Mutating a minibinder against 6-carboxy-5,6,7,8-tetrahydropterin synthase

The target is 6-carboxy-5,6,7,8-tetrahydropterin synthase from Phycisphaerae.

Target sequence: MRLQRDVMPFQIASVRKFCAAHALKLYDGSMEPVHGHNWRVQVRVSADKLDAIGVVMDFHELEHLIDQLVVPWHNRHLNECPPFTTELNPTAENVAFHIGRSLKLPSGVTLLSVEVWETDENSALFEL

Starting minibinder: EEKIYVDVEKYDHVIILNSEDEILVNPDPDDDGESFSDYEDQYILKKDEDGKYYVIEYVPGKKYR

Backbone model:
């Protein structure tokens, strides 16, 4: 039996960075001090087949779509930016989830994951 | 109390906290103009009535999530 169309999808990823402060509400109800990070966002997307020029989608288009979501956070205090103006804690996990649920990808392109790094060493992954 | 004033024109990145009255900056004022670094200490600054910024809090680098 031949596994037609079951060949692994093609994938691409783009990385964008922004600088922002935040403060998390901790388990004991206290707030940590306000502090800043260089945030790194990696978005991975896939397609079952490549387009007419052999790509999943244009890298610059993917970068632009991510930037529409993260540029409003750049040099800002996340706790004062939607969606974190609510009770939603501005954790790396919630940043990744919000980006993942907000991206508007082209037809035929599927989101695989959003990974958000607070530091070079620590990340959160939202995976579909 | 003695306020420690900082020349904010030295910083490449200025994060606005509540209004331009309070900002978060990095790197250290004595640094040679590197990008923002969460590996280094951060300063919360407050603007006085003359429009000058002084340090109100030091935030240790890489301590908080």
């Amino acid at each position: 039996m031949r596994l037609q169309r079951d060949v692994m999808p093609f994938q691409i990823a783009s990385v964008r960075k922004f600088c922002a402060a935040h403060a998390l509400k901790l388990y004991d109800g206290s707030m940590e001090p306000v502090h800043g990070h260089n945030w790194r966002v990696q978005v991975r997307v896939s397609a079952d087949k490549l387009d007419a020029i052999g790509v999943v989608m244009d890298f610059h288009e993917l970068e632009h779509l991510i930037d529409q979501l993260v540029v409003p956070w750049h040099n800002r205090h996340l706790n004062e930016c939607p969606p974190f103006t609510t009770e939603l804690n501005p954790t790396a996990e919630n940043v990744a989830f919000h980006i993942g649920r907000s991206l508007k990808l082209p037809s035929g392109v599927t989101l695989l994951s959003v990974e958000v790094w607070e530091t070079d060493e620590n990340s959160a992954l939202f995976e579909l | 109390e003695e306020k420690i004033y900082v020349d904010v024109e030295k910083y490449d990145h200025v994060i606005i906290l509540n209004s331009e009255d309070e900002i978060l900056v990095n790197p250290d004022p004595d640094d040679d103009g590197e990008s923002f670094s969460d590996y280094e200490d951060q300063y919360i600054l407050k603007k006085d009535e003359d429009g000058k910024y002084y340090v109100i809090e030091y935030v240790p680098g890489k301590k908080y999530r």

Every structure and every effect on binding described here is a computer prediction, and none has been measured.

Is the binder's H13→N/Y39→F variant a stronger or a weaker candidate than the starting design?

Result: Stronger, the prediction says, and it becomes the incumbent, the design that new mutations build on. Binder H13, in a loop, only grazes target C19, H74 and N75. Asparagine rests against C19 and N75 and hydrogen bonds to H74 and N75. In another loop, binder F39 gives up the tyrosine's hydrogen bonds to target D120 and has no consistent contact. The asparagine's bonds may outweigh that loss, but neither mutation is tested alone.

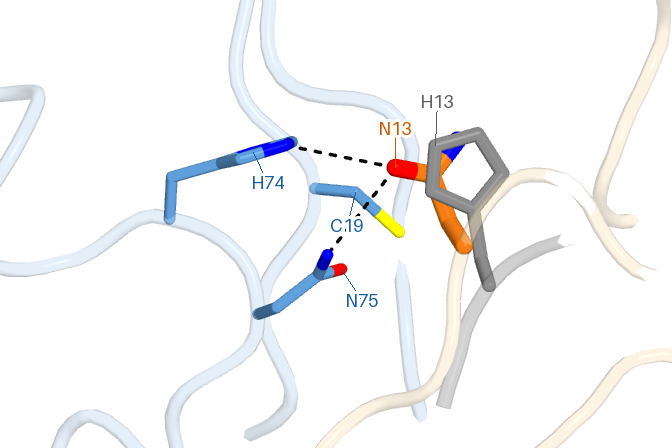
H13→N beside target C19, H74 and N75, with the old side chain in gray, the new one in orange and target residues in blue. Here and below, any dashes link polar atoms that lie close in one sampled model; the description keeps to bonds found in a majority of the models.

True or false: N13→D/N18→S strengthens predicted binding.

Result: False; predicted binding is essentially unchanged, and the incumbent stays. Binder D13 keeps the contact with target C19 and the hydrogen bond to H74 but lets go of N75. Binder loop position 18 skims target E80 either way. New packing by binder F39 and Q42 may make up the difference.

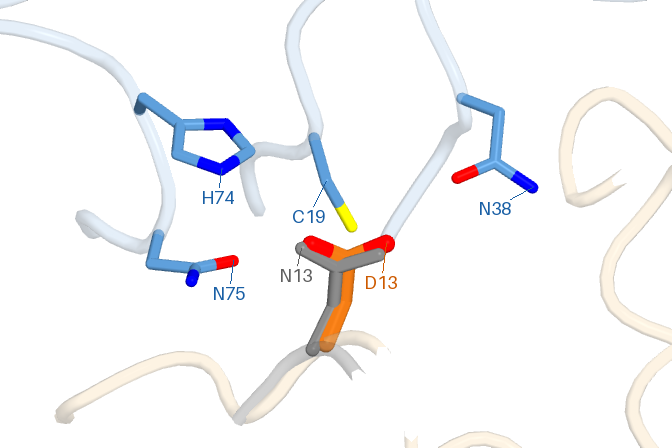
N13→D among target C19, N38, H74 and N75.

Which tag fits the L24→M variant: better, worse or tie?

Result: A predicted tie, so leucine stays. Binder L24, on the first strand, lies against target H35. The longer, more flexible methionine also reaches target V34, but the added contact brings no evident benefit.

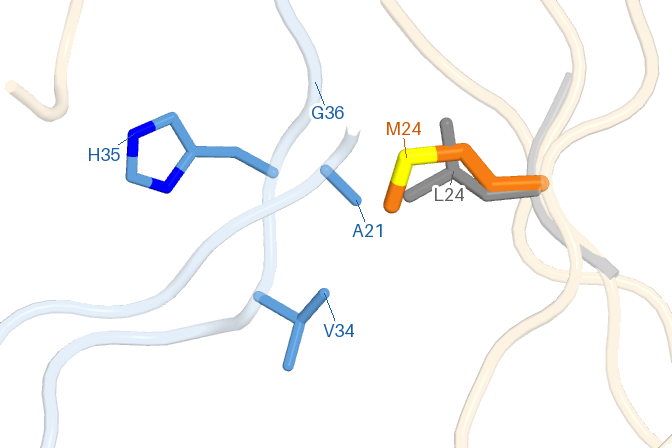
L24→M near target A21, V34, H35 and G36.

Should we expect L17→R to boost binding?

Result: No, expect a decline, and the incumbent holds. Binder L17, a loop residue, sits against target V34 and H77, whereas arginine only brushes those two and E80. It seems to surrender nonpolar packing without earning a salt bridge to the glutamate.

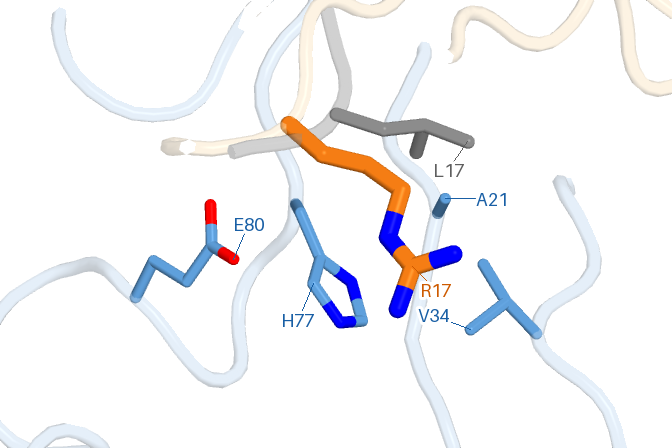
L17→R with target A21, V34, H77 and E80.

Would L24→R/V59→A make a stronger or a weaker candidate?

Result: Far weaker in the prediction, and it is dropped. Binder L24 and V59, on the first and third strands, both lean on target H35 in the incumbent. The variant cannot be placed reliably on the target, so its contacts are unknown. Adding a charge and trimming a side chain could each spoil the packing around that histidine.

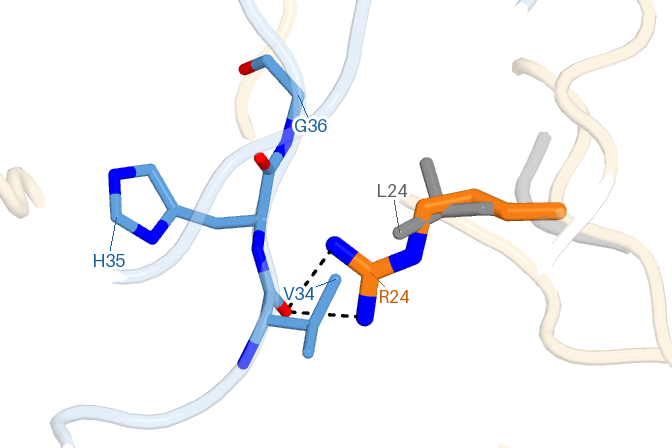
L24→R next to target V34, H35 and G36.

True or false: D38→N improves modelled binding.

Result: True, modelled binding improves greatly, and this is the new incumbent. Binder D38 has no lasting contact, while asparagine in this loop meets target T119 and hydrogen bonds to both the backbone and side chain of D120. A neutral amide that can donate hydrogen bonds probably suits this acidic patch better than another negative charge. Binder D31 and S37 also gain hydrogen bonds to target N38, and binder E34 to target K17, although binder R65 loses its salt bridge to target E118.

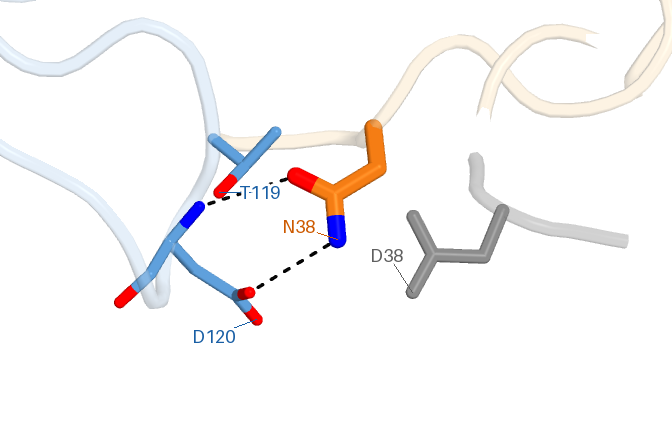
D38→N at target T119 and D120, with the old binder laid onto the new pose.

Is F36→S/N38→Y better, worse or a tie?

Result: Worse, as computed, and neither mutation is kept. Binder F36 packs against target R40 and D120, and binder N38 bonds to D120, but neither replacement holds a contact. Serine may be too small to cover the surface and tyrosine too bulky to stand in for the amide, though their effects cannot be separated.

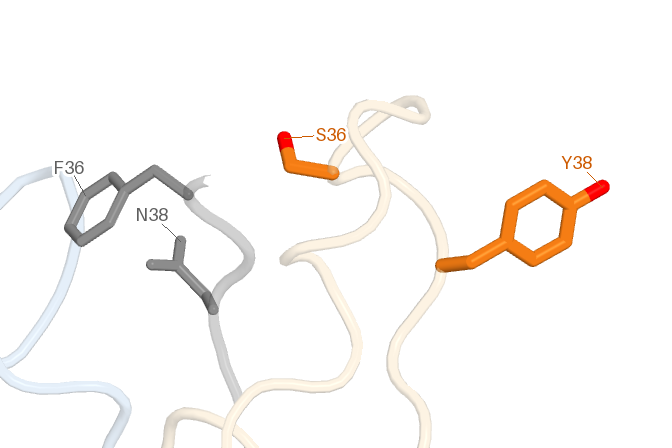
F36→S/N38→Y with the old binder laid onto the new pose and no target residue close enough to draw.

Is Q42→N likely to boost binding?

Result: No, expect a steep decline, so the incumbent stands. Binder Q42, on the second strand, touches target H35 and hydrogen bonds to the backbone of G36. Asparagine keeps that bond and packs against G36, but the binder shifts and its N13 loses the bonds to target H74 and N75. In this setting, the shorter side chain may pull the binder out of position.

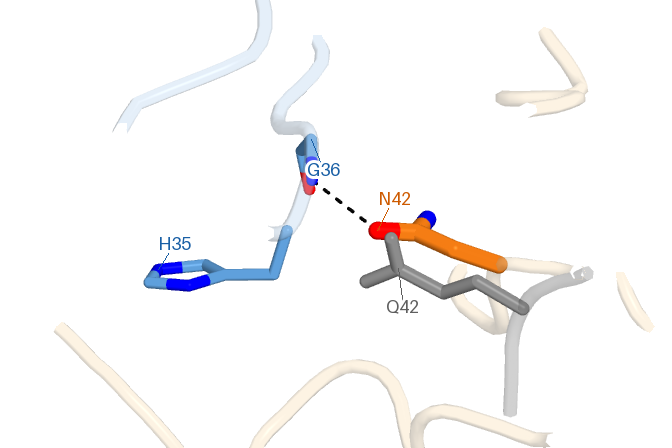
Q42→N beside target H35 and G36.

Would the I15→T/R65→H variant be a stronger or a weaker candidate?

Result: Much weaker, by prediction, and it is set aside. In the incumbent, binder I15 nestles among target C19, A20, A21, N75 and R76. Binder R65, at the chain's end, bonds through its backbone to target H22, H35 and H37, lies against target L24 and forms a salt bridge with E93. The variant has no dependable bound arrangement, plausibly because two well-connected loop residues change at once.

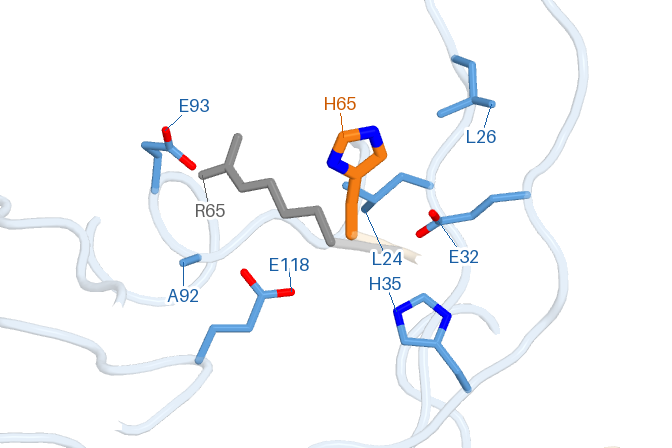
R65→H with target residues including L24, H35, E93 and E118.

True or false: with D38→N now in place, L24→M strengthens predicted binding.

Result: False; predicted binding gets weaker, and the incumbent is unchanged. Methionine again adds target V34 to the contact with H35, but binder N38 loses its hydrogen bond to the side chain of target D120. That distant loss may be why an earlier tie becomes a setback.

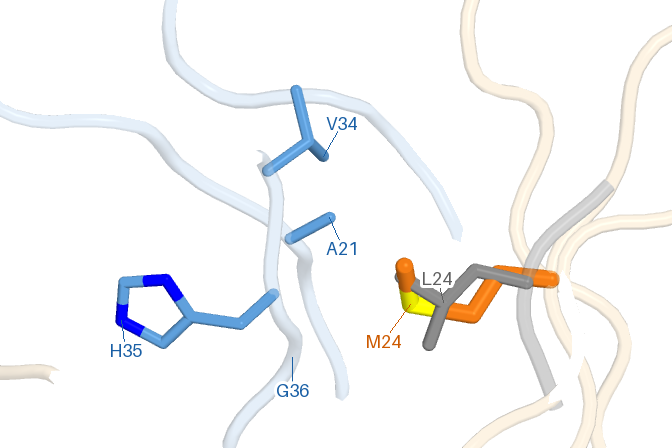
L24→M alongside target A21, V34, H35 and G36.

How should E22→M be tagged: better, worse or tie?

Result: Worse in the prediction, so glutamate remains. Binder position 22, on the first strand, has no regular target contact with either side chain, which suggests an indirect effect. Binder N13 trades its bonds to target H74 and N75 for one to target N38, while the backbones of binder D12 and V14 take up N75.

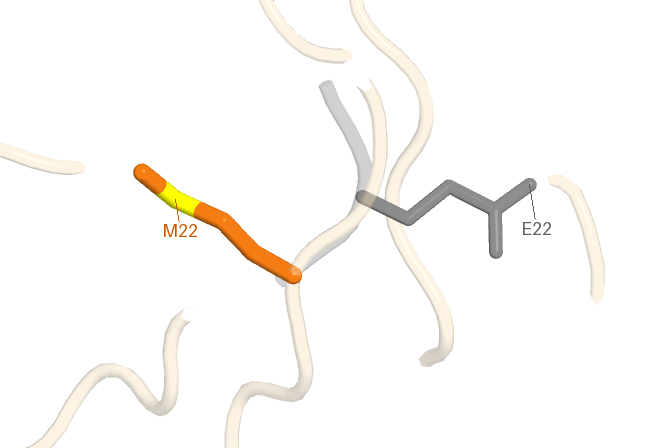
E22→M with the old binder laid onto the new pose and no target residue near enough to draw.

Should we expect a boost from L24→M/Q42→N/E57→G?

Result: Yes, a boost is predicted, and all three mutations enter the incumbent. Binder M24 covers target V34 as well as H35, and binder N42 preserves the glutamine's contact with H35 and bond to the G36 backbone. Binder position 57, on the third strand, has no stable contact before or after. Binder V59 gains target P33, while binder L17 loosens from V34.

Both L24→M and Q42→N fare worse alone in the same background. Glycine might let the strands adjust to accommodate them, but E57→G is never tried by itself, so the gain belongs to the combination.

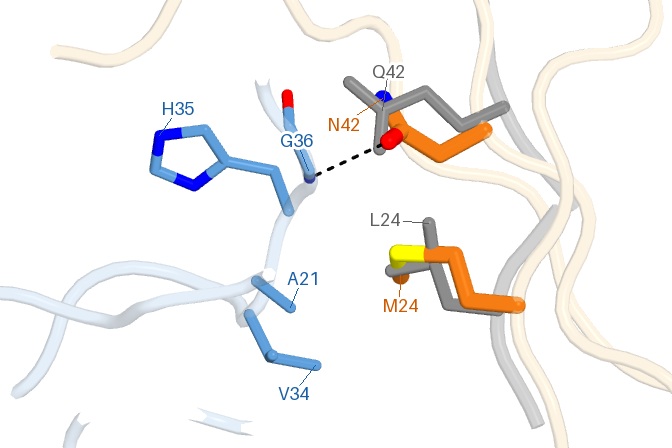
L24→M/Q42→N with target A21, V34, H35 and G36.

Does L17→S/R65→H give a stronger or a weaker candidate?

Result: A far weaker one, as modelled, and it is not kept. Binder S17 settles against target H77, which the leucine by now only skims. Binder H65 still makes backbone hydrogen bonds and touches target L24, and it adds bonding to E32, but the salt bridges to target E93 and E118 that the incumbent's arginine makes are gone. A shorter, mostly neutral histidine probably serves those glutamates poorly, though the serine may share responsibility.

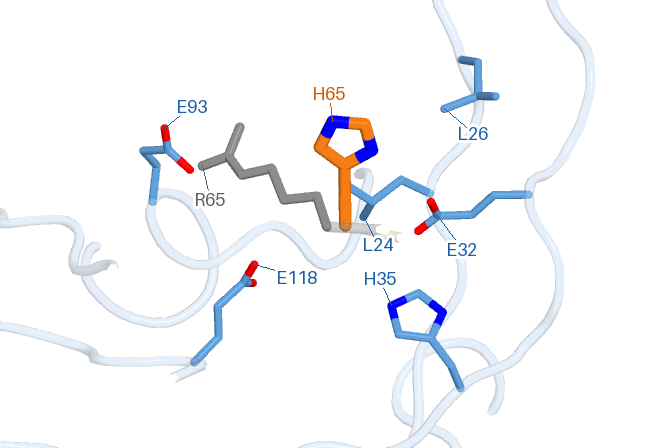
R65→H among target L24, L26, E32, H35, E93 and E118.

True or false: N26→I/R65→F strengthens computed binding.

Result: False; computed binding gets much weaker, and the incumbent stays. Binder loop residue N26 hardly reaches target N38, whereas isoleucine packs against target C19, G36 and H37. Binder F65 lies against target L24 and L26 but cannot form salt bridges. The binder shifts, and its N13 loses target H74 and N75. The extra nonpolar contact apparently fails to repay the lost polar interactions.

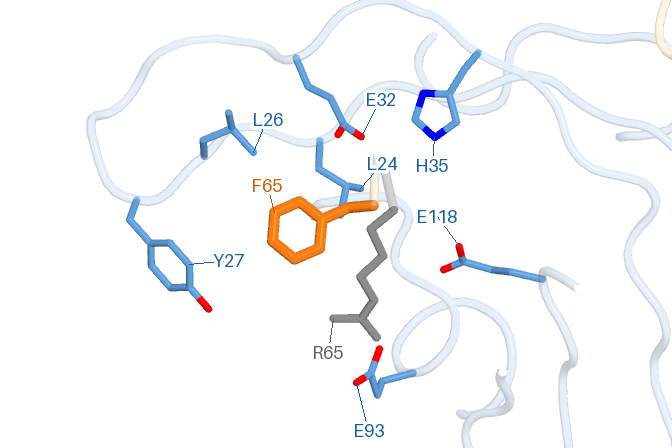
R65→F with target residues including L24, L26, E93 and E118.

Better, worse or tie for I15→E?

Result: Far worse, by prediction, so isoleucine stays. This mutation alone leaves the binder without a trustworthy placement. The site around target C19, A20 and A21 is largely nonpolar, and burying a charged glutamate there is probably costly, even with target R76 nearby.

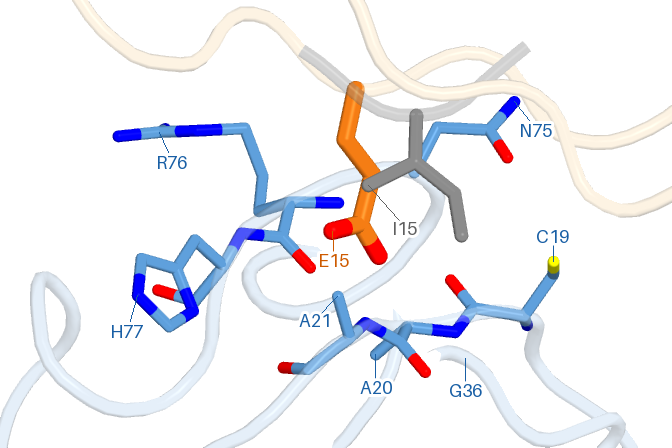
I15→E laid onto the earlier design's pose, with target residues including C19, A20, A21, N75 and R76.

Should we expect E22→M to boost binding in the present incumbent?

Result: No, expect a decline again, and the mutation is dropped. Binder position 22 still has no consistent target contact. This time binder F36 loses target T119, binder S37 its bond to target N38, and binder N38 its bond to the target D120 backbone. The contacts do not reveal how the change spreads there.

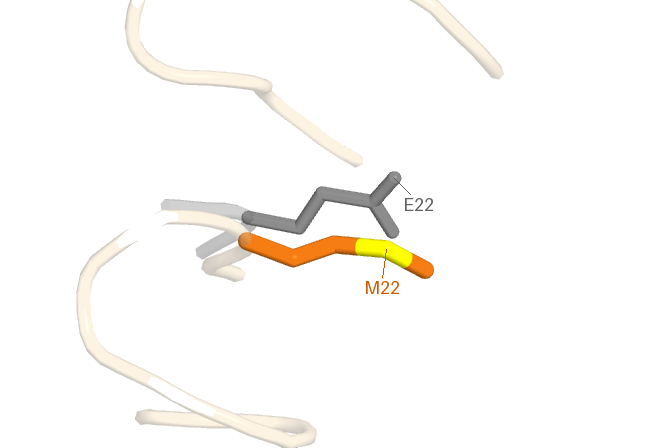
E22→M, with no target residue close enough to draw.

Would N13→E/V59→I be a stronger or a weaker candidate?

Result: Far weaker, the prediction says, and the incumbent holds. Binder E13 still hydrogen bonds to target H74 and N75 but stops packing against N75, while binder I59 touches target P33 as valine does. Binder F36 loses target T119, and binder N38 its bond to the side chain of target D120. The larger side chains may strain the fit, but these modest changes do not fully explain so large a drop.

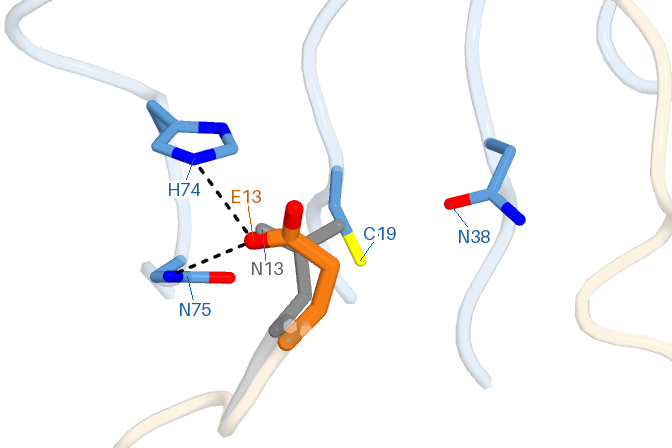
N13→E beside target C19, N38, H74 and N75.

True or false: F39→E/N42→L improves predicted binding.

Result: False; predicted binding falls sharply, and neither mutation is kept. Binder F39 has by now settled against target C19, G36, H37 and N38. Glutamate abandons that patch and ends up near target E121, where like charges should repel. Binder L42 cannot make the amide's hydrogen bond to the target G36 backbone and only grazes that residue. Either mutation could account for the decline.

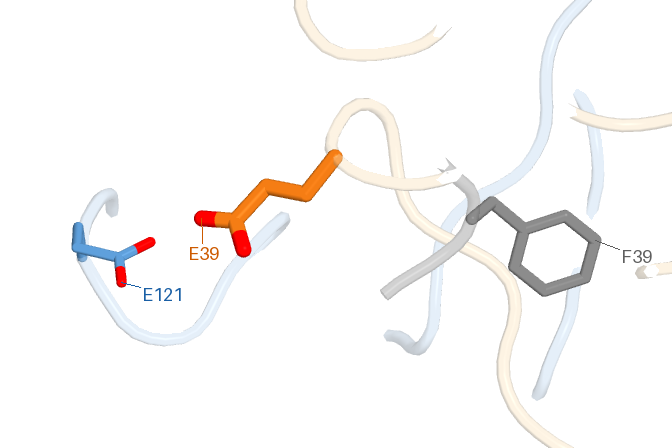
F39→E near target E121, with the old binder laid onto the new pose.

The best design overall carries H13→N/L24→M/D38→N/Y39→F/Q42→N/E57→G. It is predicted to bind far better than the starting design, and its interface is modelled with confidence.

Final sequence: EEKIYVDVEKYDNVIILNSEDEIMVNPDPDDDGESFSNFEDNYILKKDEDGKYYVIGYVPGKKYR

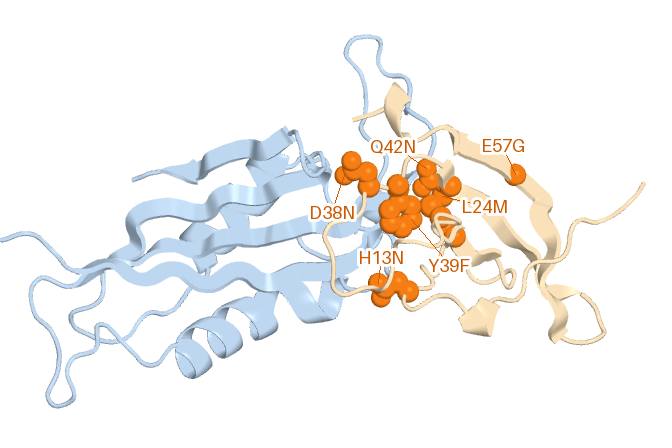
The whole final complex, with the target in pale blue, the binder in pale orange and side chains that differ from the start as orange spheres.

So what does this target want from a binder? The predictions favor a nonpolar side chain at binder position 15, with isoleucine covering target C19, A20 and A21. They also favor arginine at binder position 65, its backbone bonded to target H22, H35 and H37 and its charge paired with E93 and E118. Every variant that replaces it does far worse, though each carries a second mutation.

Small neutral amides suit the hydrogen bonding sites. The clearest case is asparagine at binder position 38, facing target T119 and D120. Binder N13 serves target H74 and N75, with aspartate tolerated in one paired variant. Binder position 42 offers an amide to the target G36 backbone, with asparagine favored over glutamine only alongside M24 and G57. Around these, the best design packs binder F36 and F39 against the target and uses binder M24, V59 and Y64 along target E32 to H35.

The predictions argue against negative charge at binder position 15 or beside target D120 and E121, arginine in place of the packing residues at binder positions 17 and probably 24, and methionine at binder position 22, despite its lack of contacts. They also favor judging mutations in context, since changes that lose separately can be part of a winning combination.